# Fitting a Minibinder to the Bacterial Toxin RelE

This site on RelE mixes greasy side chains with charged ones and exposed backbone. A binder must cover the nonpolar surface without stripping water from polar groups and leaving them unpartnered. Here a 78-residue minibinder meets the site with two helices.

Target sequence: MSYSVETIENFEREAKRLKKKYKSLKAELSQLIDDLEKNPFQGVAIRDGFYKIRLGIRSKGKGKRSGARIITCVRVVDEIVYLVSIYDKSEQTDISHETLDRLLTELP

Starting binder: QPPLSPNEYLREVILRAPDGRTFPITVVVNPGAMTDSQKLELMRAGFNLLVKNGVSHADALEITREKLKEEEARARAQ

The two are predicted to dock like this:
């Protein structure tokens, strides 16, 4: 048994921008998606249902391997992990509760 | 553990691995239907404990899913 991994529009927009900036990111995201299908509870819980996952970006270089953050929302009844946001840690320190509230409105 | 709301209490739930071992988890519950938070915590705590103790990811998901169904039915009957 495994979970499905879905995205929302916000994630797709943010990921598209970062994939242009960091050529390795597509591969790193693909591996994370495979891992999440088997273990949907990865990362640090930041509020009810939302998790923050650290994702290394090889094309960002070793000195900047703090990389990106992925925000997920886990829906256990549906057995879905939603990828809701991705941000570059060098561009954004954290994600606000106000932003998380907005992202909730994009979830089915 | 965050402070409990007035109607909430702690309940011990027993997970059974395929080899017969049992693993208790503690969950927050209330009378009536389970909240989304309570369902998520049961699934997360159960999954993590089973995997930590050598249960495959697939079996851990199935065992915790079946336990959630049992707990939902119990809560609804109260």
């Amino acid at each position: 048994m495994s979970y499905s991994v879905e995205t929302i529009e916000n994630f797709e927009r943010e990921a598209k921008r970062l994939k242009k900036k960091y050529k390795s990111l597509k591969a790193e995201l693909s591996q994370l998606i495979d891992d999440l299908e088997k273990n949907p509870f990865q990362g640090v819980a930041i509020r009810d249902g939302f998790y923050k996952i650290r994702l290394g970006i090889r094309s960002k270089g070793k000195g900047k391997r703090s990389g990106a953050r992925i925000i997920t929302c886990v829906r256990v009844v549906d057995e879905i992990v939603y990828l809701v946001s991705i941000y570059d840690k060098s561009e954004q320190t954290d994600i606000s509760h106000e932003t998380l509230d907005r992202l909730l409105t994009e979830l089915p | 553990q965050p402070p409990l709301s007035p109607n909430e209490y702690l309940r011990e739930v027993i997970l059974r691995a395929p080899d017969g071992r049992t693993f208790p988890i503690t969950v927050v519950v209330n009378p009536g239907a389970m909240t989304d938070s309570q369902k998520l915590e049961l699934m997360r705590a159960g999954f993590n404990l089973l995997v930590k103790n050598g249960v495959s990811h697939a079996d851990a998901l199935e065992i915790t899913r079946e336990k959630l169904k049992e707990e939902e039915a119990r809560a609804r009957a109260q």

All structures and binding outcomes here are computed; none is measured. Mutations are always in the binder, and each mutant is built on the running best and compared with it.

## The two helices and their scaffold

Binder His57 rests against target Lys38, while binder Ser5 and Ala45 have no steady target contact. Is the set S5L, A45K and H57N affinity-enhancing, affinity-reducing or affinity-neutral?

Result: Affinity-enhancing, by prediction, and all three enter the running best. Asn57 still touches Lys38 and adds a hydrogen bond to its backbone, while Leu5 and Lys45 make no steady contact. That bond is a plausible cause, though the mutations are not separated.

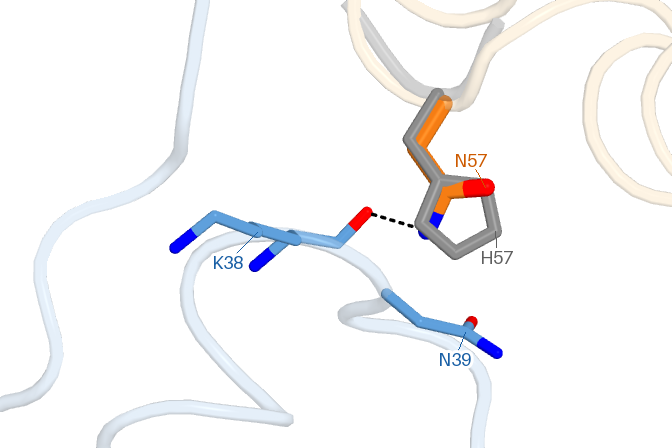
H57N beside target Lys38 and Asn39, with the old side chain gray, the new one orange and target residues blue. Here and below, any dashes link polar atoms that lie close in one sampled model; the text follows the consensus of the predictions, so the two can differ.

On helix 1, Arg44 lies against target Phe41 and Tyr51, and Phe47 against target Asn39 and Phe41. Would R44K with F47V hurt how this binder sticks?

Result: Yes, it is predicted to hurt badly. No reliable bound structure emerges. Both replacements are smaller and lack a flat group, so they may cover Phe41 poorly.

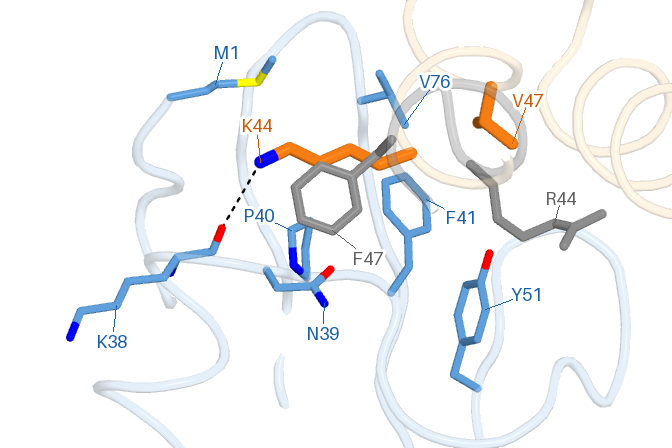
R44K and F47V with target Asn39, Phe41 and Tyr51.

Binder Phe47 touches target Asn39 and Phe41. On helix 2, Glu62 grazes target Met1, while Arg65 touches Met1 and forms a salt bridge with target Glu79. What would you expect from F47S, E62F and R65Y?

Result: Expect much weaker binding. The binder cannot be placed with confidence. Losing the ring at 47, the charge pair at 65, or both could be responsible.

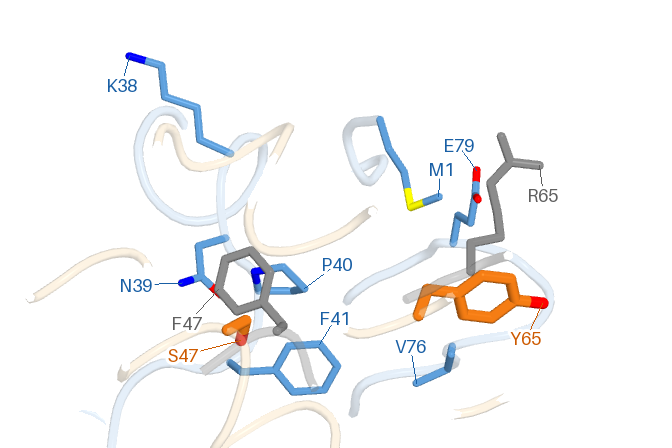
R65Y and F47S with target Met1, Asn39, Phe41 and Glu79.

Neither Ile14, on binder strand 1, nor Glu41, on helix 1, keeps contact with RelE. Does I14T with E41D help or hurt?

Result: It helps, in the prediction, and both are carried forward. Thr14 and Asp41 also lack steady target contacts, so contacts do not explain the gain.

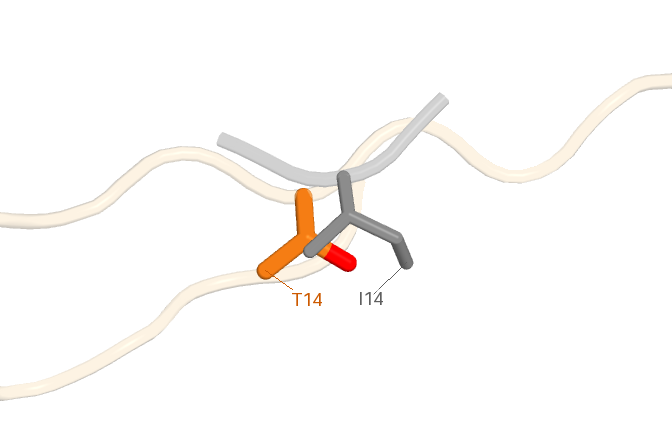
I14T, with no target residue near enough to draw.

## Polar contacts and the aromatic patch

Binder Ser37, on helix 1, hydrogen-bonds to target Asp48. On helix 2, Asn57 bonds to the backbone of target Lys38, and Ala58 brushes target Met1. What do S37T, N57E and A58S do to the interaction?

Result: They are predicted to loosen it greatly, leaving the bound arrangement uncertain. Glutamate cannot donate a hydrogen bond as asparagine can, which may matter, although the other mutations could contribute.

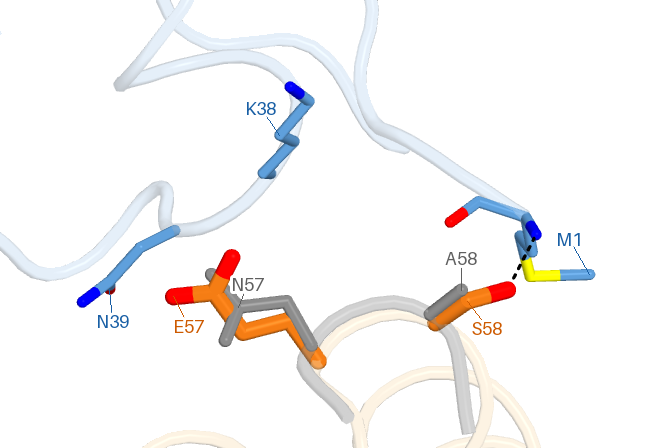
N57E and A58S near target Met1, Lys38 and Asn39.

In the running best, Arg44 lies on target Phe41 and Tyr51 and also hydrogen-bonds to the backbone of target Gly43. Is R44I affinity-enhancing, affinity-reducing or affinity-neutral?

Result: Strongly affinity-reducing, as modelled, with no trustworthy complex. This single mutation shows that position 44 matters. Short, branched isoleucine probably cannot match arginine's reach and flat, charged tip beside the aromatic rings.

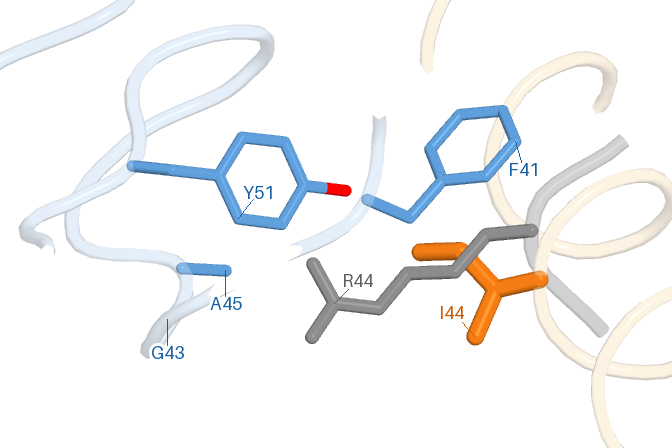
R44I with target Phe41, Gly43 and Tyr51.

Binder Asn57 bonds to the backbone of target Lys38, and binder Glu62 now rests on target Met1. Would N57Q with E62K hurt binding?

Result: Yes, it is predicted to hurt. Gln57 touches Lys38 without the hydrogen bond, Lys62 has no steady contact, and binder Leu61 loses target Met1 and Ser2. Helix 2 seems less well seated.

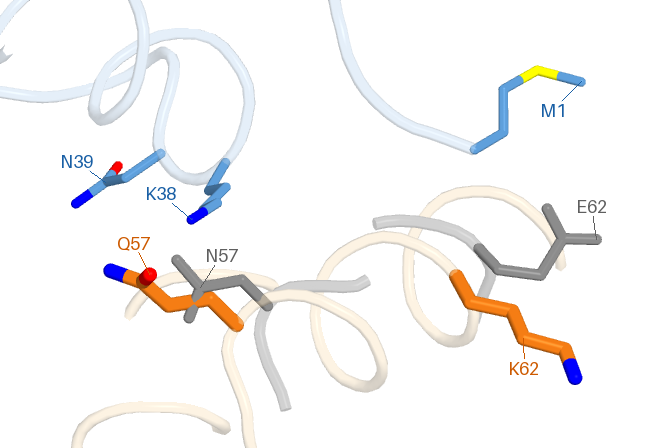
N57Q and E62K near target Met1, Lys38 and Asn39.

Binder Leu61, on helix 2, nestles among target Met1, Ser2, Tyr3 and Pro40. Binder Ala58 skims Met1, and binder Arg44 meets target Phe41, Gly43 and Tyr51. What would you expect from R44M, A58I and L61Y?

Result: Expect far weaker binding. No dependable binding geometry is found. Methionine lacks arginine's polar tip, and the two larger residues may crowd the target's N-terminus.

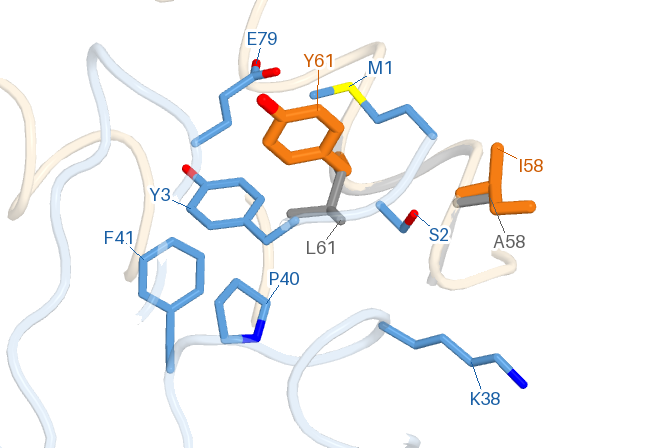
L61Y and A58I, laid onto the earlier design's pose, with target Met1, Ser2, Tyr3 and Pro40.

## The valine patch and the target's N-terminus

Leu40, on binder helix 1, touches target Phe41 and Val74. Binder Asn57 bonds to target Lys38, and binder Arg65 meets target Met1 and Glu79. Does combining L40F, N57H and R65W help or hurt?

Result: It hurts predicted binding severely. Phe40 adds target Tyr51 and Val76, Trp65 touches target Met1, Val76 and Val77, and His57 stays against Lys38. However, the salt bridge and the Lys38 hydrogen bond vanish, binder Met43 loses Val76, and binder Asp36 approaches the like-charged target Asp48. Extra nonpolar contact apparently cannot repay such costs.

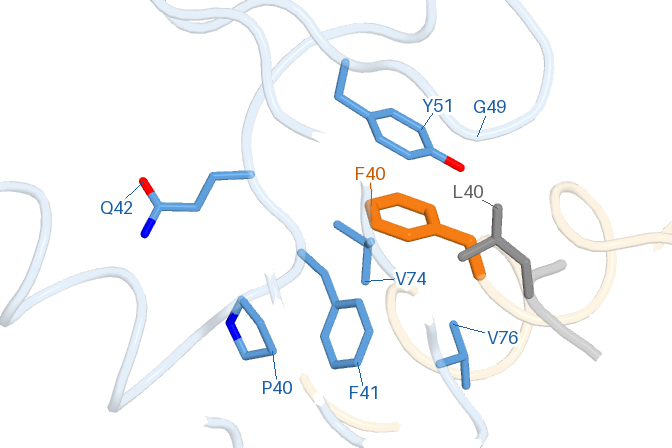
L40F with target Phe41, Tyr51, Val74 and Val76.

Binder Leu40 sits on target Phe41 and Val74, and binder Ala58 just reaches target Met1. What do L40Q and A58E do to the interaction?

Result: They loosen the modelled interaction. Gln40 bonds to the Val74 backbone and touches target Val76, but leaves Phe41. Glu58 only grazes Met1, which binder Leu61 and Glu62 both lose. The new hydrogen bond seems a poor trade for that packing.

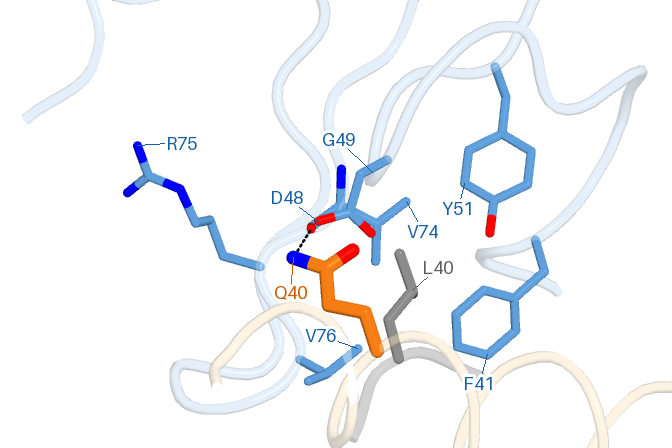
L40Q with target Phe41, Val74 and Val76.

Binder Phe47 covers target Asn39 and Phe41, binder Asn57 bonds to target Lys38, and binder Ala58 brushes target Met1. Is the set F47Q, N57D and A58Y affinity-enhancing, affinity-reducing or affinity-neutral?

Result: Sharply affinity-reducing, by prediction. The binder finds no convincing placement, perhaps because the ring at 47 and the hydrogen-bond donor at 57 disappear together.

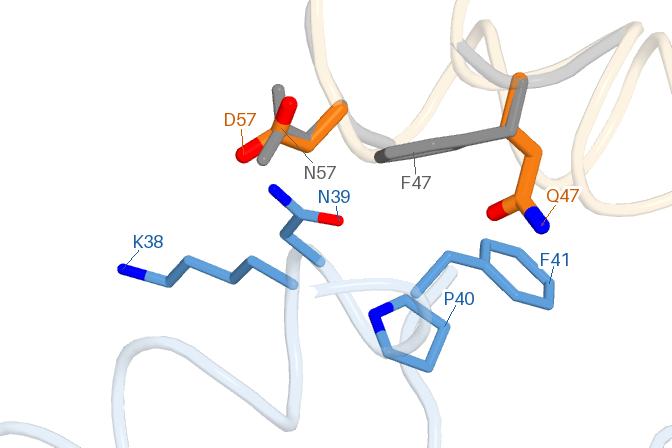
F47Q and N57D, overlaid on the earlier design's pose, with target Lys38, Asn39, Pro40 and Phe41.

Binder Leu61 contacts target Met1, Ser2, Tyr3 and Pro40, with binder Ala58 at the fringe of Met1. Would A58V with L61K hurt binding?

Result: Yes, it is predicted to hurt a great deal, and the complex is uncertain. Lysine would bring a charge into a largely nonpolar spot, a likely penalty, though valine's role is not isolated.

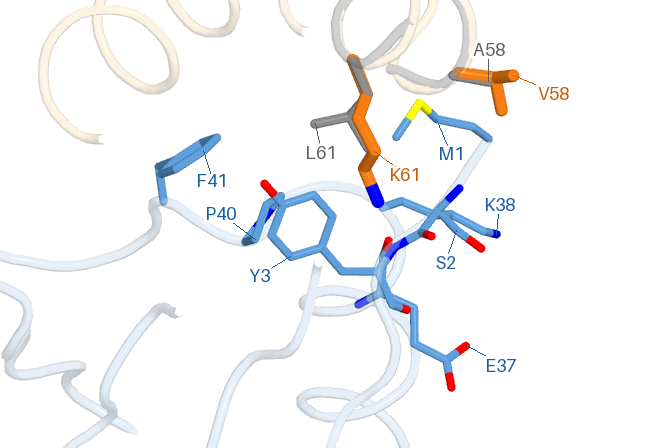
L61K and A58V, superimposed on the earlier design's pose, with target Met1, Ser2, Tyr3 and Pro40.

Binder Asn57 touches target Lys38 and hydrogen-bonds to its backbone. What would you expect from N57Q alone?

Result: Expect weaker binding. Gln57 stays against Lys38 but loses the bond. Binder Leu61 also loses target Ser2 and Pro40, and binder Arg65 loses target Met1. The amide is unchanged, so the extra methylene probably spoils the geometry.

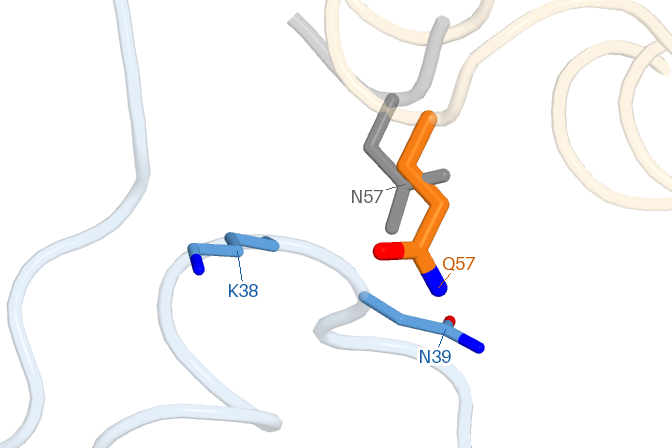
N57Q beside target Lys38 and Asn39.

Binder Leu61 fits between target Pro40 and the target's first three residues. Does L61Y alone help or hurt?

Result: It hurts heavily, in the prediction, and no reliable complex forms. Tyrosine is probably too bulky or polar for this space. This mutation could by itself account for the earlier loss with R44M and A58I.

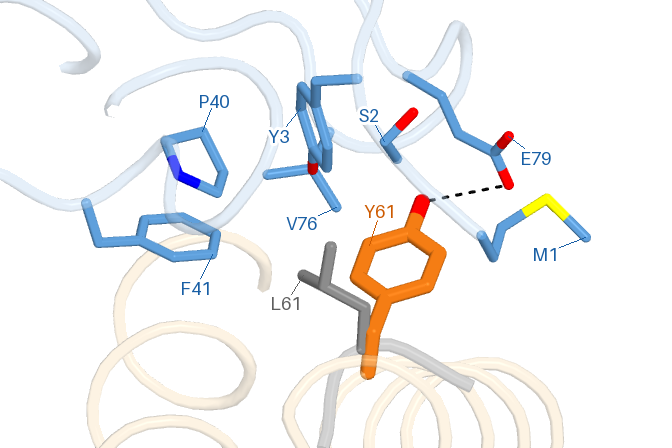
L61Y with target Met1, Ser2, Tyr3 and Pro40.

## Helix 1 and the neighbouring helix

Binder Leu40 and Phe47 share target Phe41, and touch target Val74 and Asn39 respectively. What do L40Y and F47W do to the interaction?

Result: They are predicted to loosen it drastically, with no credible bound structure. Two enlarged side chains may overcrowd Phe41, though neither is tested alone.

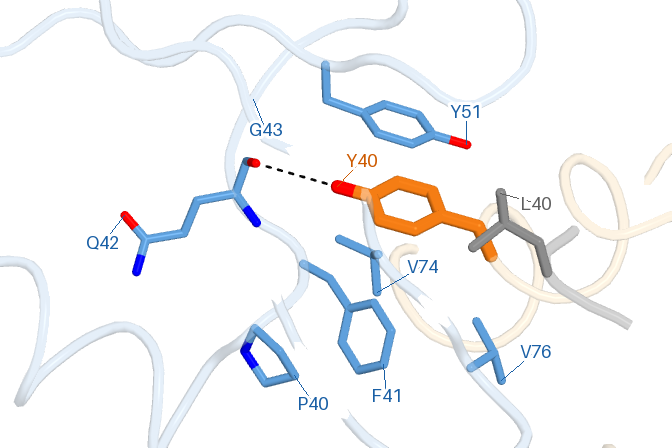
L40Y with target Phe41, Tyr51, Val74 and Val76.

On helix 1, Ser37 hydrogen-bonds to target Asp48, and Met43 lies across target Phe41 and Val76. Is S37R with M43F affinity-enhancing, affinity-reducing or affinity-neutral?

Result: Strongly affinity-reducing, as computed, and the new contacts cannot be read reliably. Arginine could in principle pair with Asp48 but may be too long, and a rigid ring may not fit where flexible methionine does.

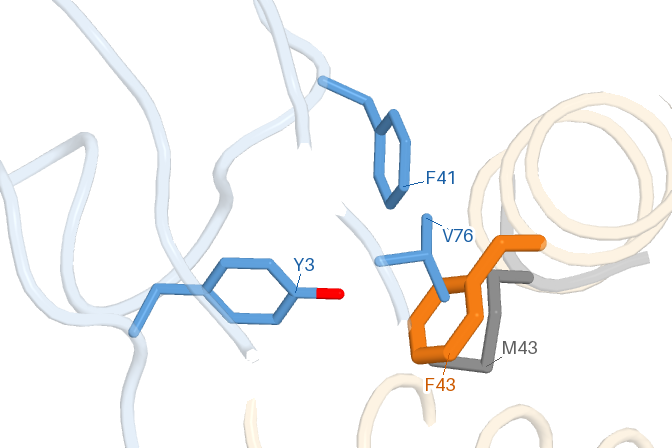
M43F with target Tyr3, Phe41 and Val76.

Thr64, on binder helix 2, has no lasting contact with RelE. Would T64A hurt how this binder sticks?

Result: No, it is actually predicted to help, and it joins the running best. Ala64 makes no steady contact either, so the interface offers no explanation. Alanine's greater preference for helices may steady helix 2.

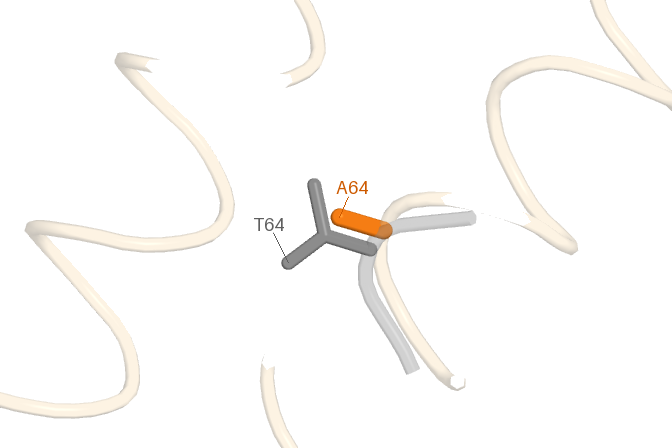
T64A, with no target residue close enough to show.

On helix 1, Lys39 now touches target Val77, and Arg44 rests on target Phe41 and Tyr51. What would you expect from K39Y with R44L?

Result: Expect much weaker binding. Tyr39 keeps Val77, but Leu44 reaches only Phe41. Binder Leu40 trades target Val74 for Asp48, and binder Leu61 loses target Ser2, although binder Ala58 gains a backbone hydrogen bond with target Met1. Losing arginine is the likelier cause, since every mutant that replaces it fares poorly.

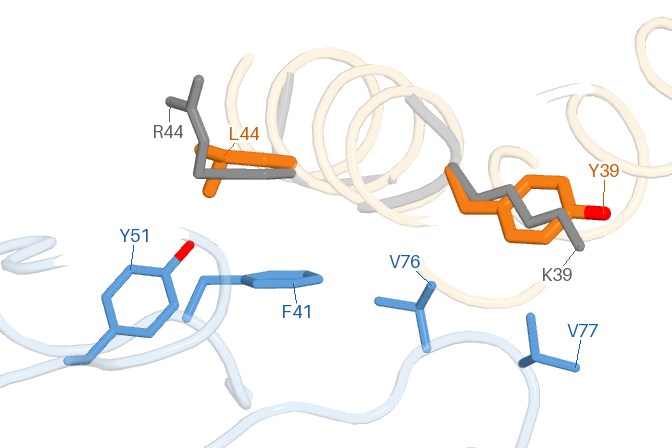
R44L and K39Y with target Phe41, Tyr51, Val76 and Val77.

## The whole interface

The best design overall carries S5L, I14T, E41D, A45K, H57N and T64A. It is predicted to bind far better than the start, with a confidently modelled interface. Of the changed residues, only Asn57 steadily touches RelE.

Final binder: QPPLLPNEYLREVTLRAPDGRTFPITVVVNPGAMTDSQKLDLMRKGFNLLVKNGVSNADALEIAREKLKEEEARARAQ

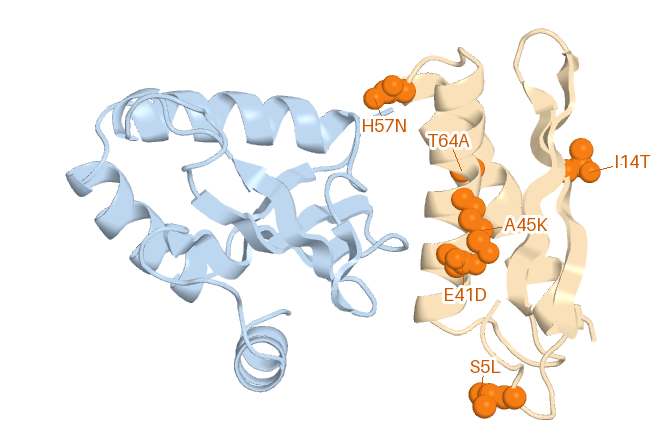
The final complex, with the target pale blue, the binder pale orange and side chains that differ from the start as orange spheres.

On helix 1, the predictions favor surrounding target Phe41 with medium-sized nonpolar residues at 40 and 43 (leucine and methionine), phenylalanine at 47, and arginine at 44, which also reaches target Tyr51. On helix 2, they favor leucine at 61 against the target's N-terminus and asparagine's short amide at 57 for the backbone of target Lys38. Binder Ser37 and Arg65 supply polar partners for target Asp48 and Glu79. Among these positions, the evidence is firmest at 44, 57 and 61, each mutated alone.

The predictions argue against shortening Arg44, lengthening Asn57, placing a ring or charge at 61, or making position 40 polar or bulkier. They favor keeping this close fit and seeking further gains away from the contact surface, as with alanine at 64.